The binder covered a stretch of the transcriptional regulator MraZ that ran from a protruding loop, across the strand at the target's N-terminus, to the start of a helix near its C-terminus. All structures and binding outcomes described here were predicted by computation, and none was measured.

Target sequence: MFYGTFRHAVDSKGRVALPAQFRRDLGGAVIAPGAENRLVIRPSAEWQDYERHFRLTADSSREQRLYMRHLYAGAREVEVDAQGRILLTPEHRSFARIADRAVFVGVSNVVEVVGEAVWDGETGSLDPESFTELGDRLSRPGSAGAGEPA

Starting design, a 93-residue minibinder: SKKKKQKEKQYLTLTEAQDGFQEALQKEQMEIMAKGMASGDKKKAKKALRRVDRKQRRLARLAAKYLKKVDKGEMNDKKLEKAIKKMEKIVDE

Backbone model:
Amino acid sequence: MFYGTFRHAVDSKGRVALPAQFRRDLGGAVIAPGAENRLVIRPSAEWQDYERHFRLTADSSREQRLYMRHLYAGAREVEVDAQGRILLTPEHRSFARIADRAVFVGVSNVVEVVGEAVWDGETGSLDPESFTELGDRLSRPGSAGAGEPA
Amino acid sequence: SKKKKQKEKQYLTLTEAQDGFQEALQKEQMEIMAKGMASGDKKKAKKALRRVDRKQRRLARLAAKYLKKVDKGEMNDKKLEKAIKKMEKIVDE
């Protein structure tokens, strides 16, 4: 299980320290583009489960093919060097809007990586009331289906 | 080489210390969130969260400064100890 946020500097080559907590628990892992312009680091088992959902078939749409091409073009096995760092390619950094610092965010079964400026813009507006209200909306029966009449 | 391994150890020591301090700030952040939800005082909670967020940014900038010195071979054990103490002061403010 991954939790917490960690801010680490990105060097000129694109290397950034992987938080020690995540280094311990990730093992073999794949980093790839994800939703909302974030990179996602998945343990190998999580990656296998994730990619199985999007495997192309003869009936796959143009959109499904485009998504899979983008996903796999940006996917890399995570290699941690002797200083505890991973490499973010130029394409990774552009996709996640990463400049001088990256934010690593533990999200239960995965780790997300995003630029500091993007992270600060999103979390600067979240407060306890907004968080509670969001949790309540996500817990309501029928939230995914047709709504209850007003 | 011995010099390369010394830099690797210094880098790890600094980033692991930074991680520990970031975890402490995250715990404080979670406590502020929980207190704000219980009390309903969103203005007080929002102000406290901004202060913790400012500490997190300052900590990251300070760590980046010292990591550059490690890369340049300008760090020694005394400077490393001082760097960690400065990070601690940010957290304890």

The binder's first helix made most of the contacts. Its Glu8, Tyr11 and Leu12 lay against the target loop around Gln83, and its Glu16 formed a salt bridge with target Arg23. Binder Gln18, Asp19, Gln22 and Gln26 hydrogen-bonded along the target strand from Thr5 to His8, while binder Met33 and Met37 covered target Pro128. The second helix ran alongside, reaching from target Glu129 to Arg7. This design served as the first reference.

The first mutant carried K46R, at a second-helix lysine that had no lasting contact with the target. Predicted binding was essentially unchanged. The arginine lay against target Asp127 and formed a salt bridge with it, but an exposed charge pair may gain little over the same groups surrounded by water. Lys46 stayed.

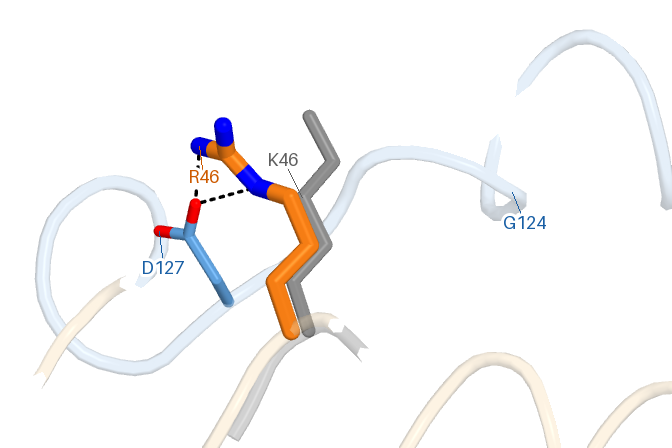
K46R beside target Gly124 and Asp127, with the old side chain in gray, the new one in orange and target residues in blue. Here and below, any dashes link polar atoms that lie close in one sampled model; the discussion ignores those that don't recur across predictions.

Q22W replaced a first-helix glutamine that rested on target Phe6 and hydrogen-bonded to the backbone of target Arg7. Computed binding went down sharply, and the mutant could not be placed on the target with confidence. Tryptophan probably could neither fit so close to the strand nor reproduce the amide's hydrogen bonding. Gln22 was kept.

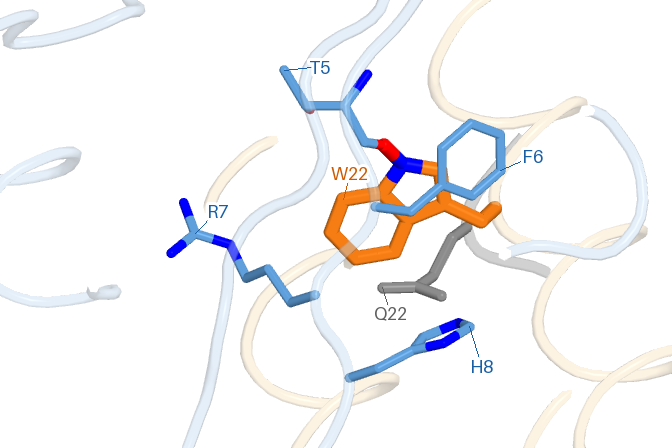
Q22W with target Thr5, Phe6, Arg7 and His8.

Near the start of the first helix, K7F altered a lysine that only grazed target Gln83. The substitution was predicted to be neutral and was not retained. The phenylalanine settled against Gln83, and binder Leu49 met target Pro128. A ring lying on a polar side chain at the rim presumably buried too little to matter.

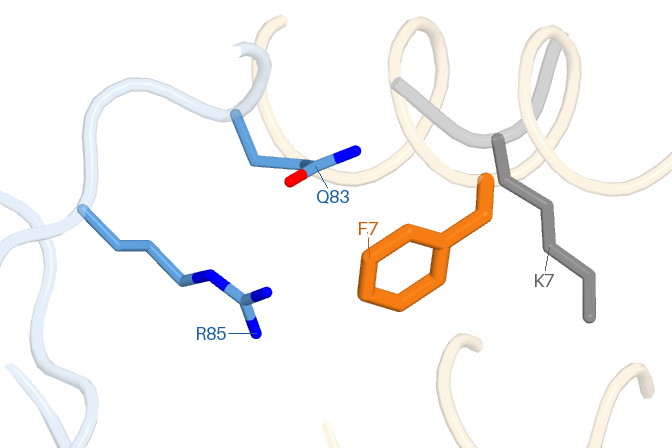
K7F near target Gln83 and Arg85.

R57N changed a second-helix arginine that sat close to another positive charge, target Arg7. This mutant was a far poorer predicted binder, so Arg57 stayed. The asparagine made only glancing contact with target Arg7, Arg101 and Glu116, and binder Gln18 lost its hydrogen bond to target His8. The contacts do not fully explain so large a drop, although nearby target Glu116 and Asp120 may have favored a long, positive side chain.

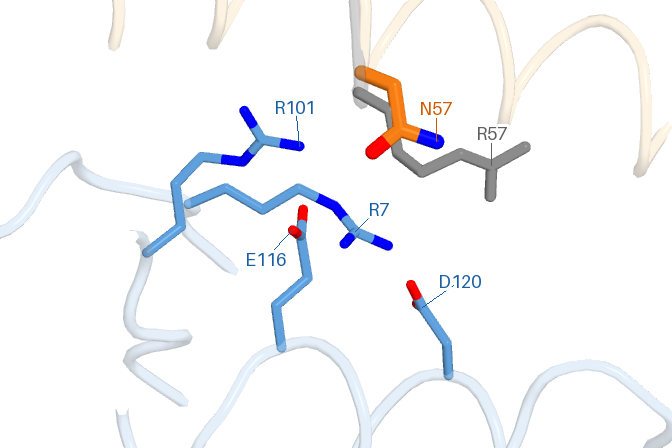
R57N among target Arg7, Arg101, Glu116 and Asp120.

In the first helix, Q26A replaced a glutamine that lay on target Gly4 and Thr5 and hydrogen-bonded to the Thr5 backbone. Predicted binding was reduced, and the reference stood. Alanine touched target Phe6 instead, and other contacts shifted: binder Glu23 gained a salt bridge with target Arg24, while binder Asp19 left Phe6. The likely cost was the loss of an amide able to pair with the strand.

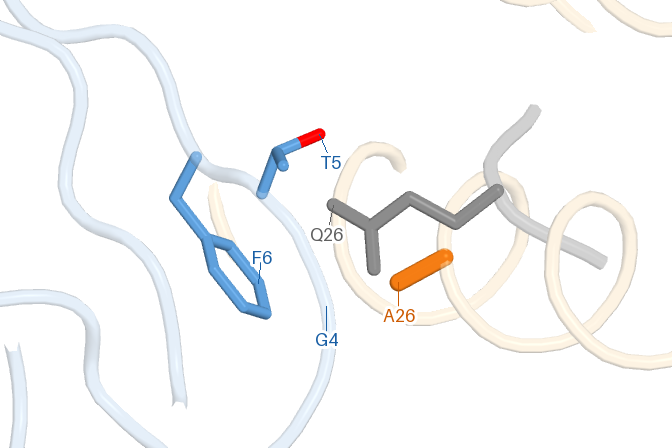
Q26A alongside target Gly4, Thr5 and Phe6.

E23Y exchanged a first-helix glutamate that leaned on target Phe6. The mutant was predicted to bind more weakly and was set aside. Tyrosine kept the Phe6 contact and both touched and hydrogen-bonded to target Tyr3, so the contacts offer no clear explanation. Losing a negative charge near target Arg23 and Arg24 may have contributed.

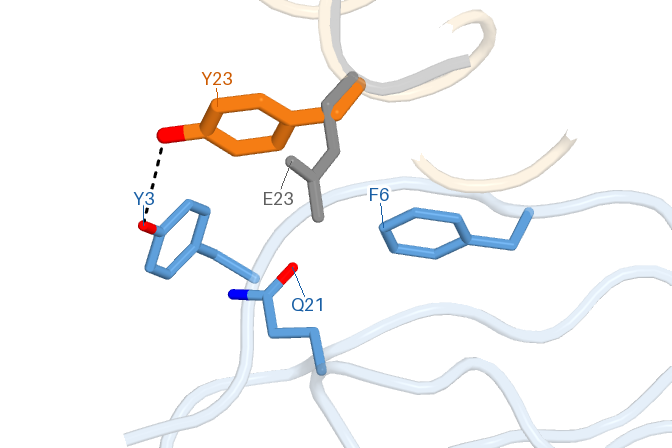
E23Y with target Tyr3, Phe6 and Gln21.

At the far end of the first helix, M37Y replaced a methionine resting on target Pro128. Computed binding went down, and Met37 remained. The tyrosine still lay on Pro128, while the distant hydrogen bond between binder Gln18 and target His8 disappeared. A rigid ring may have fitted this patch less comfortably than a flexible, nonpolar chain.

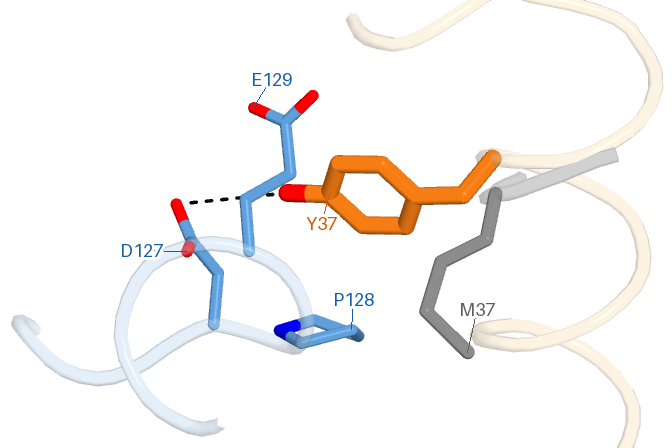
M37Y near target Asp127, Pro128 and Glu129, with the old binder overlaid on the new pose.

Q18D altered a first-helix glutamine that hydrogen-bonded to the backbone of target Arg7 and to target His8, against which it also rested. The substitution was predicted to be strongly deleterious. Aspartate scarcely reached either residue, and the salt bridge from binder Lys42 to target Glu129 was lost, although binder Arg57 gained one with target Asp120. Being shorter and unable to donate a hydrogen bond, aspartate probably could not hold the helix against the strand in the same way. Gln18 was kept.

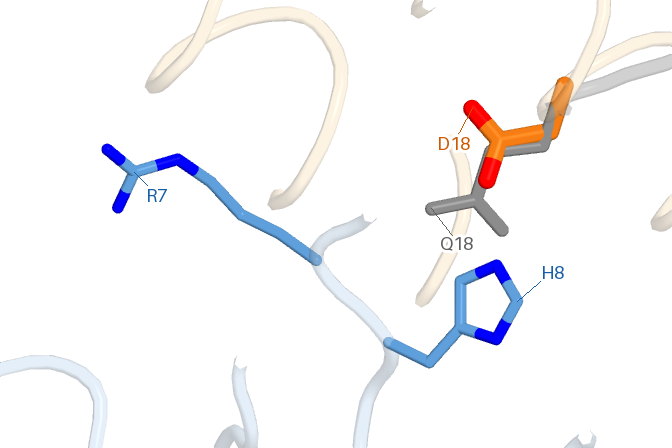
Q18D facing target Arg7 and His8.

Late in the second helix, D71P changed an aspartate that just brushed target Gln83. Computed binding stayed about level, and the reference was retained. Proline made no persistent target contact, binder Met37 reached target Phe131, and binder Gln18 lost its hydrogen bond to target His8. Proline often disrupts helices, but was perhaps tolerated this near a helix end.

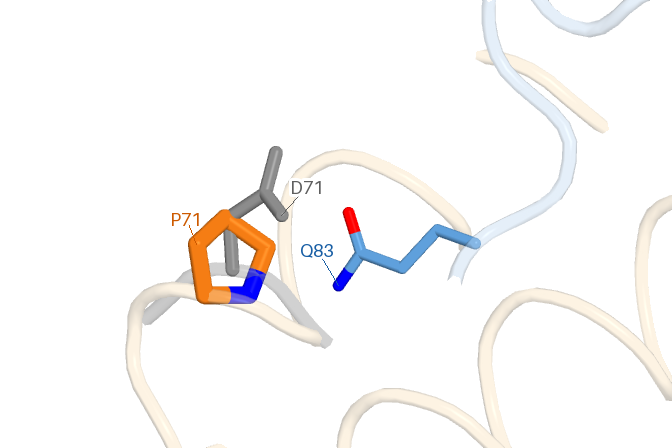
D71P and target Gln83.

D53R reversed the charge of a second-helix aspartate that formed a salt bridge with target Arg7 and sat near the negative charge of target Asp120. Predicted binding was improved. The arginine lay on target Gly124 and hydrogen-bonded to the backbone of target Thr123 and Gly124. Binder Met37 gained contact with target Phe131, and binder Gln56 with target Arg7, while binder Gln18 and Lys42 lost their respective bonds to target His8 and Glu129. Reaching the backbone and easing the repulsion apparently outweighed the losses. This mutant became the reference.

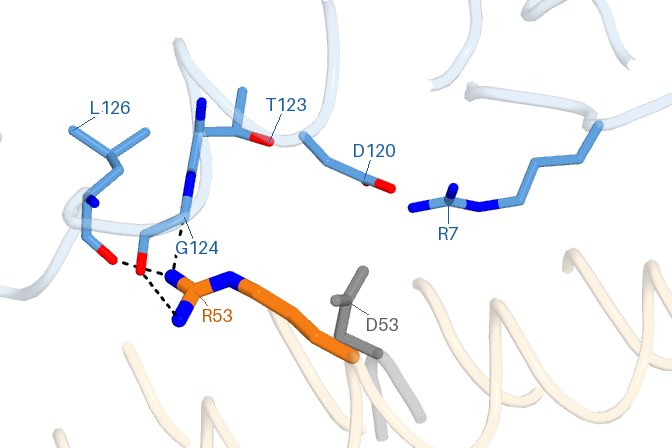
D53R with target Arg7, Asp120, Thr123, Gly124 and Leu126.

K46R was then made in the new reference, where binder Lys46 already touched target Asp127. The mutant was predicted to bind about equally well. Arginine again formed a salt bridge with Asp127, and binder Lys42 regained its own with target Glu129. As before, extra charge pairing on this edge seemed to be worth little, and the substitution was left out.

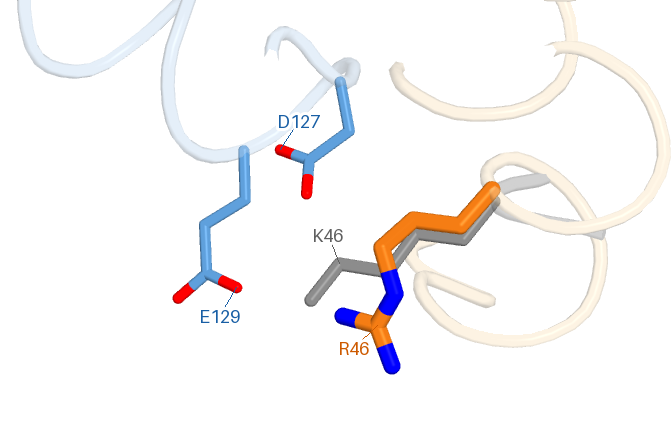
K46R beside target Asp127 and Glu129.

At the start of the second helix, K42Y replaced a lysine lying against target Glu129. Predicted binding hardly moved, so Lys42 stayed. Tyrosine spanned target Pro128 and Glu129, which suggested that this peripheral site could take a ring and had no particular need for a positive charge.

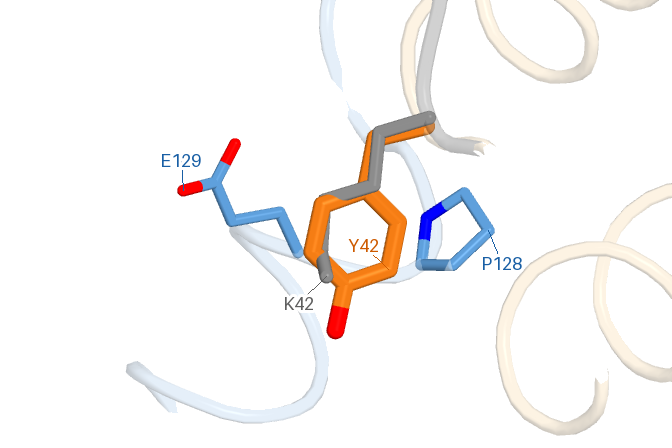
K42Y next to target Pro128 and Glu129.

Y11F removed the hydroxyl from a first-helix tyrosine that rested on target Gln83 and Arg85. This was predicted to be neutral and was not carried forward. Phenylalanine kept the same partners, implying that the ring supplied the contact. Elsewhere, binder Gln18 recovered its hydrogen bond to target His8, while binder Gln26 lost its hold on target Thr5, shifts that may have offset each other.

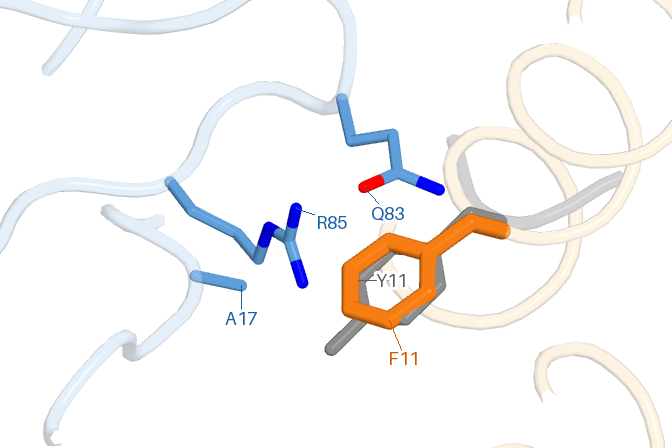
Y11F with target Ala17, Gln83 and Arg85.

In the middle of the first helix, D19F replaced an aspartate that touched target Phe6 and Pro19 and hydrogen-bonded to target His8 and the backbone of target Ala20. The mutant was predicted to bind far more weakly, and no reliable bound arrangement emerged. A bulky ring cannot accept those hydrogen bonds as a carboxylate does, and it probably overfilled the site. Asp19 was retained.

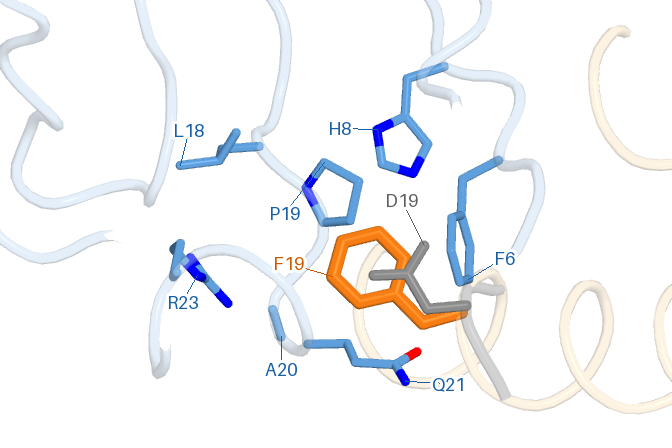
D19F among target Phe6, His8, Pro19, Ala20 and their neighbors.

M37K changed the first-helix methionine that now lay on both Pro128 and Phe131 of the target. The result was a poorer predicted binder, and the reference stood. Lysine only skimmed target Pro128 and Thr132, and binder Lys42 lost contact with target Glu129. Taken with the tyrosine mutant, this suggested that the patch preferred a side chain that was both flexible and nonpolar.

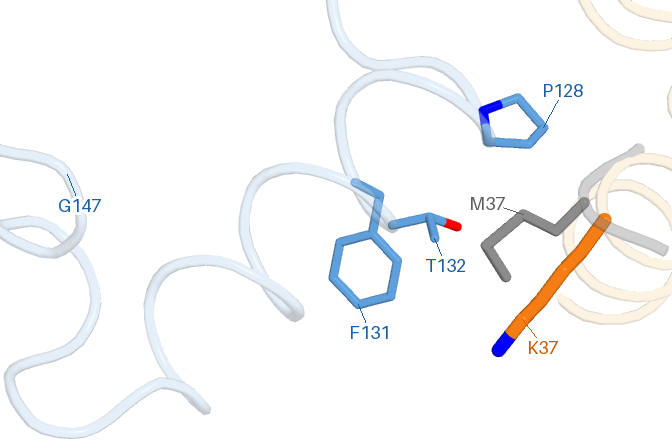
M37K near target Pro128, Phe131 and Thr132.

Q26N shortened the first-helix glutamine that contacted target Gly4 and Thr5 and hydrogen-bonded to the Thr5 backbone. Computed binding went up. Asparagine preserved the Gly4 contact and the backbone bond, and added a hydrogen bond to the Thr5 side chain. Binder Gln18 again bonded to target His8, and binder Thr15 and Gln22 settled against the strand, although binder Glu23 left target Phe6. Unlike alanine, asparagine kept the amide, and its shorter reach probably seated the helix better. This mutant, carrying D53R as well, became the reference.

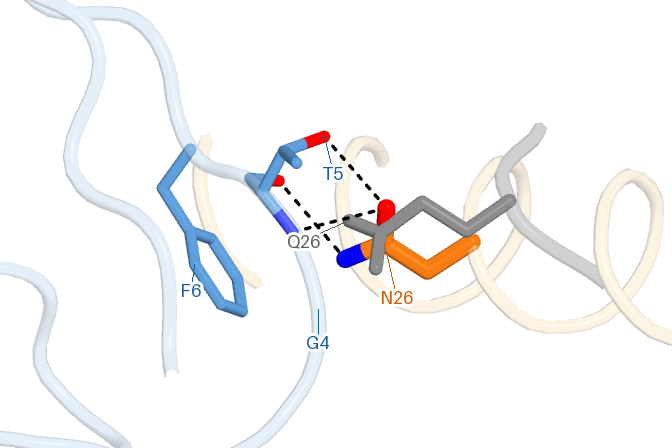
Q26N alongside target Gly4, Thr5 and Phe6.

In the second helix, R61H replaced an arginine in faint contact with target Arg101. Predicted binding was about the same, and Arg61 stayed. Histidine's contact with Arg101 was just as faint, though binder Ala60 now rested on that residue. The position probably lay too far out to have much influence.

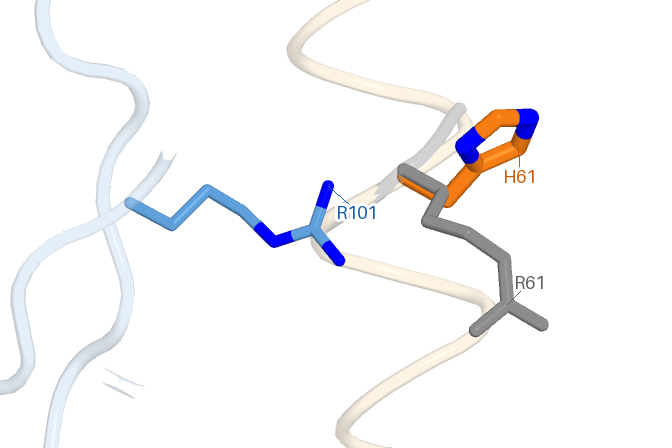
R61H and target Arg101.

E8Q removed the charge from a first-helix glutamate that lay against target Gln83. The mutant was neither a better nor a poorer predicted binder, and the reference was kept. The similarly shaped glutamine made the same contact, which apparently did not depend on charge.

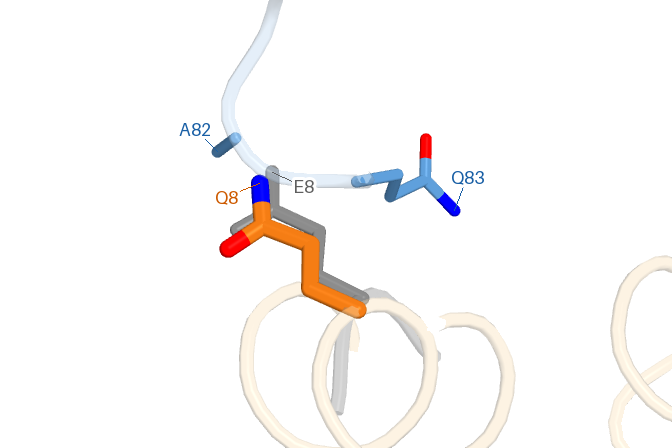
E8Q beside target Ala82 and Gln83.

The best design overall combined D53R and Q26N. It was predicted to bind far more tightly than the starting design, and its interface was modelled with confidence.

Final sequence: SKKKKQKEKQYLTLTEAQDGFQEALNKEQMEIMAKGMASGDKKKAKKALRRVRRKQRRLARLAAKYLKKVDKGEMNDKKLEKAIKKMEKIVDE

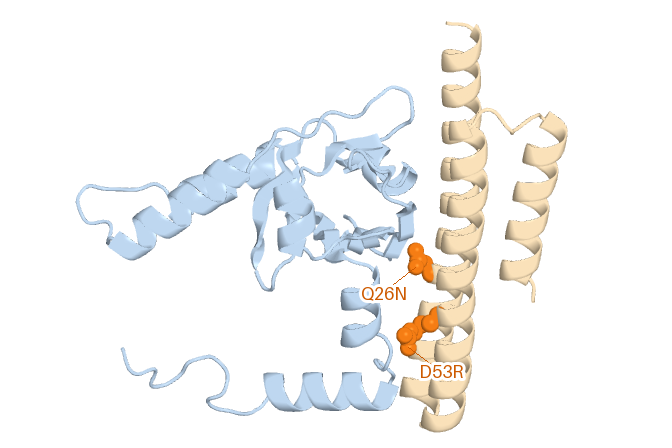
The final complex, with the target in pale blue, the binder in pale orange, and binder Asn26 and Arg53 as orange spheres.

Against MraZ, the predictions favored a row of well-sized polar side chains along the target strand from Thr5 to His8. On the binder, that meant glutamines at 18 and 22 to bond with the target's Arg7 backbone, aspartate at 19 to engage target His8 and the Ala20 backbone, and an amide at 26, preferably asparagine, for target Thr5. They also favored a flexible, nonpolar methionine at binder position 37 over target Pro128 and Phe131, and arginine at 53 reaching the target backbone at Gly124. Binder Arg57 and Glu23 were worth keeping too, for less evident reasons.

The changes to avoid, by the same predictions, were large aromatics at binder positions 19, 22 and 23, loss of the amide at 18 or 26, tyrosine or lysine at 37, and asparagine at 57. The substitutions tried at binder positions 7, 8, 11, 42, 46, 61 and 71 left computed binding about where it was, even when they added a ring contact or a salt bridge at the rim.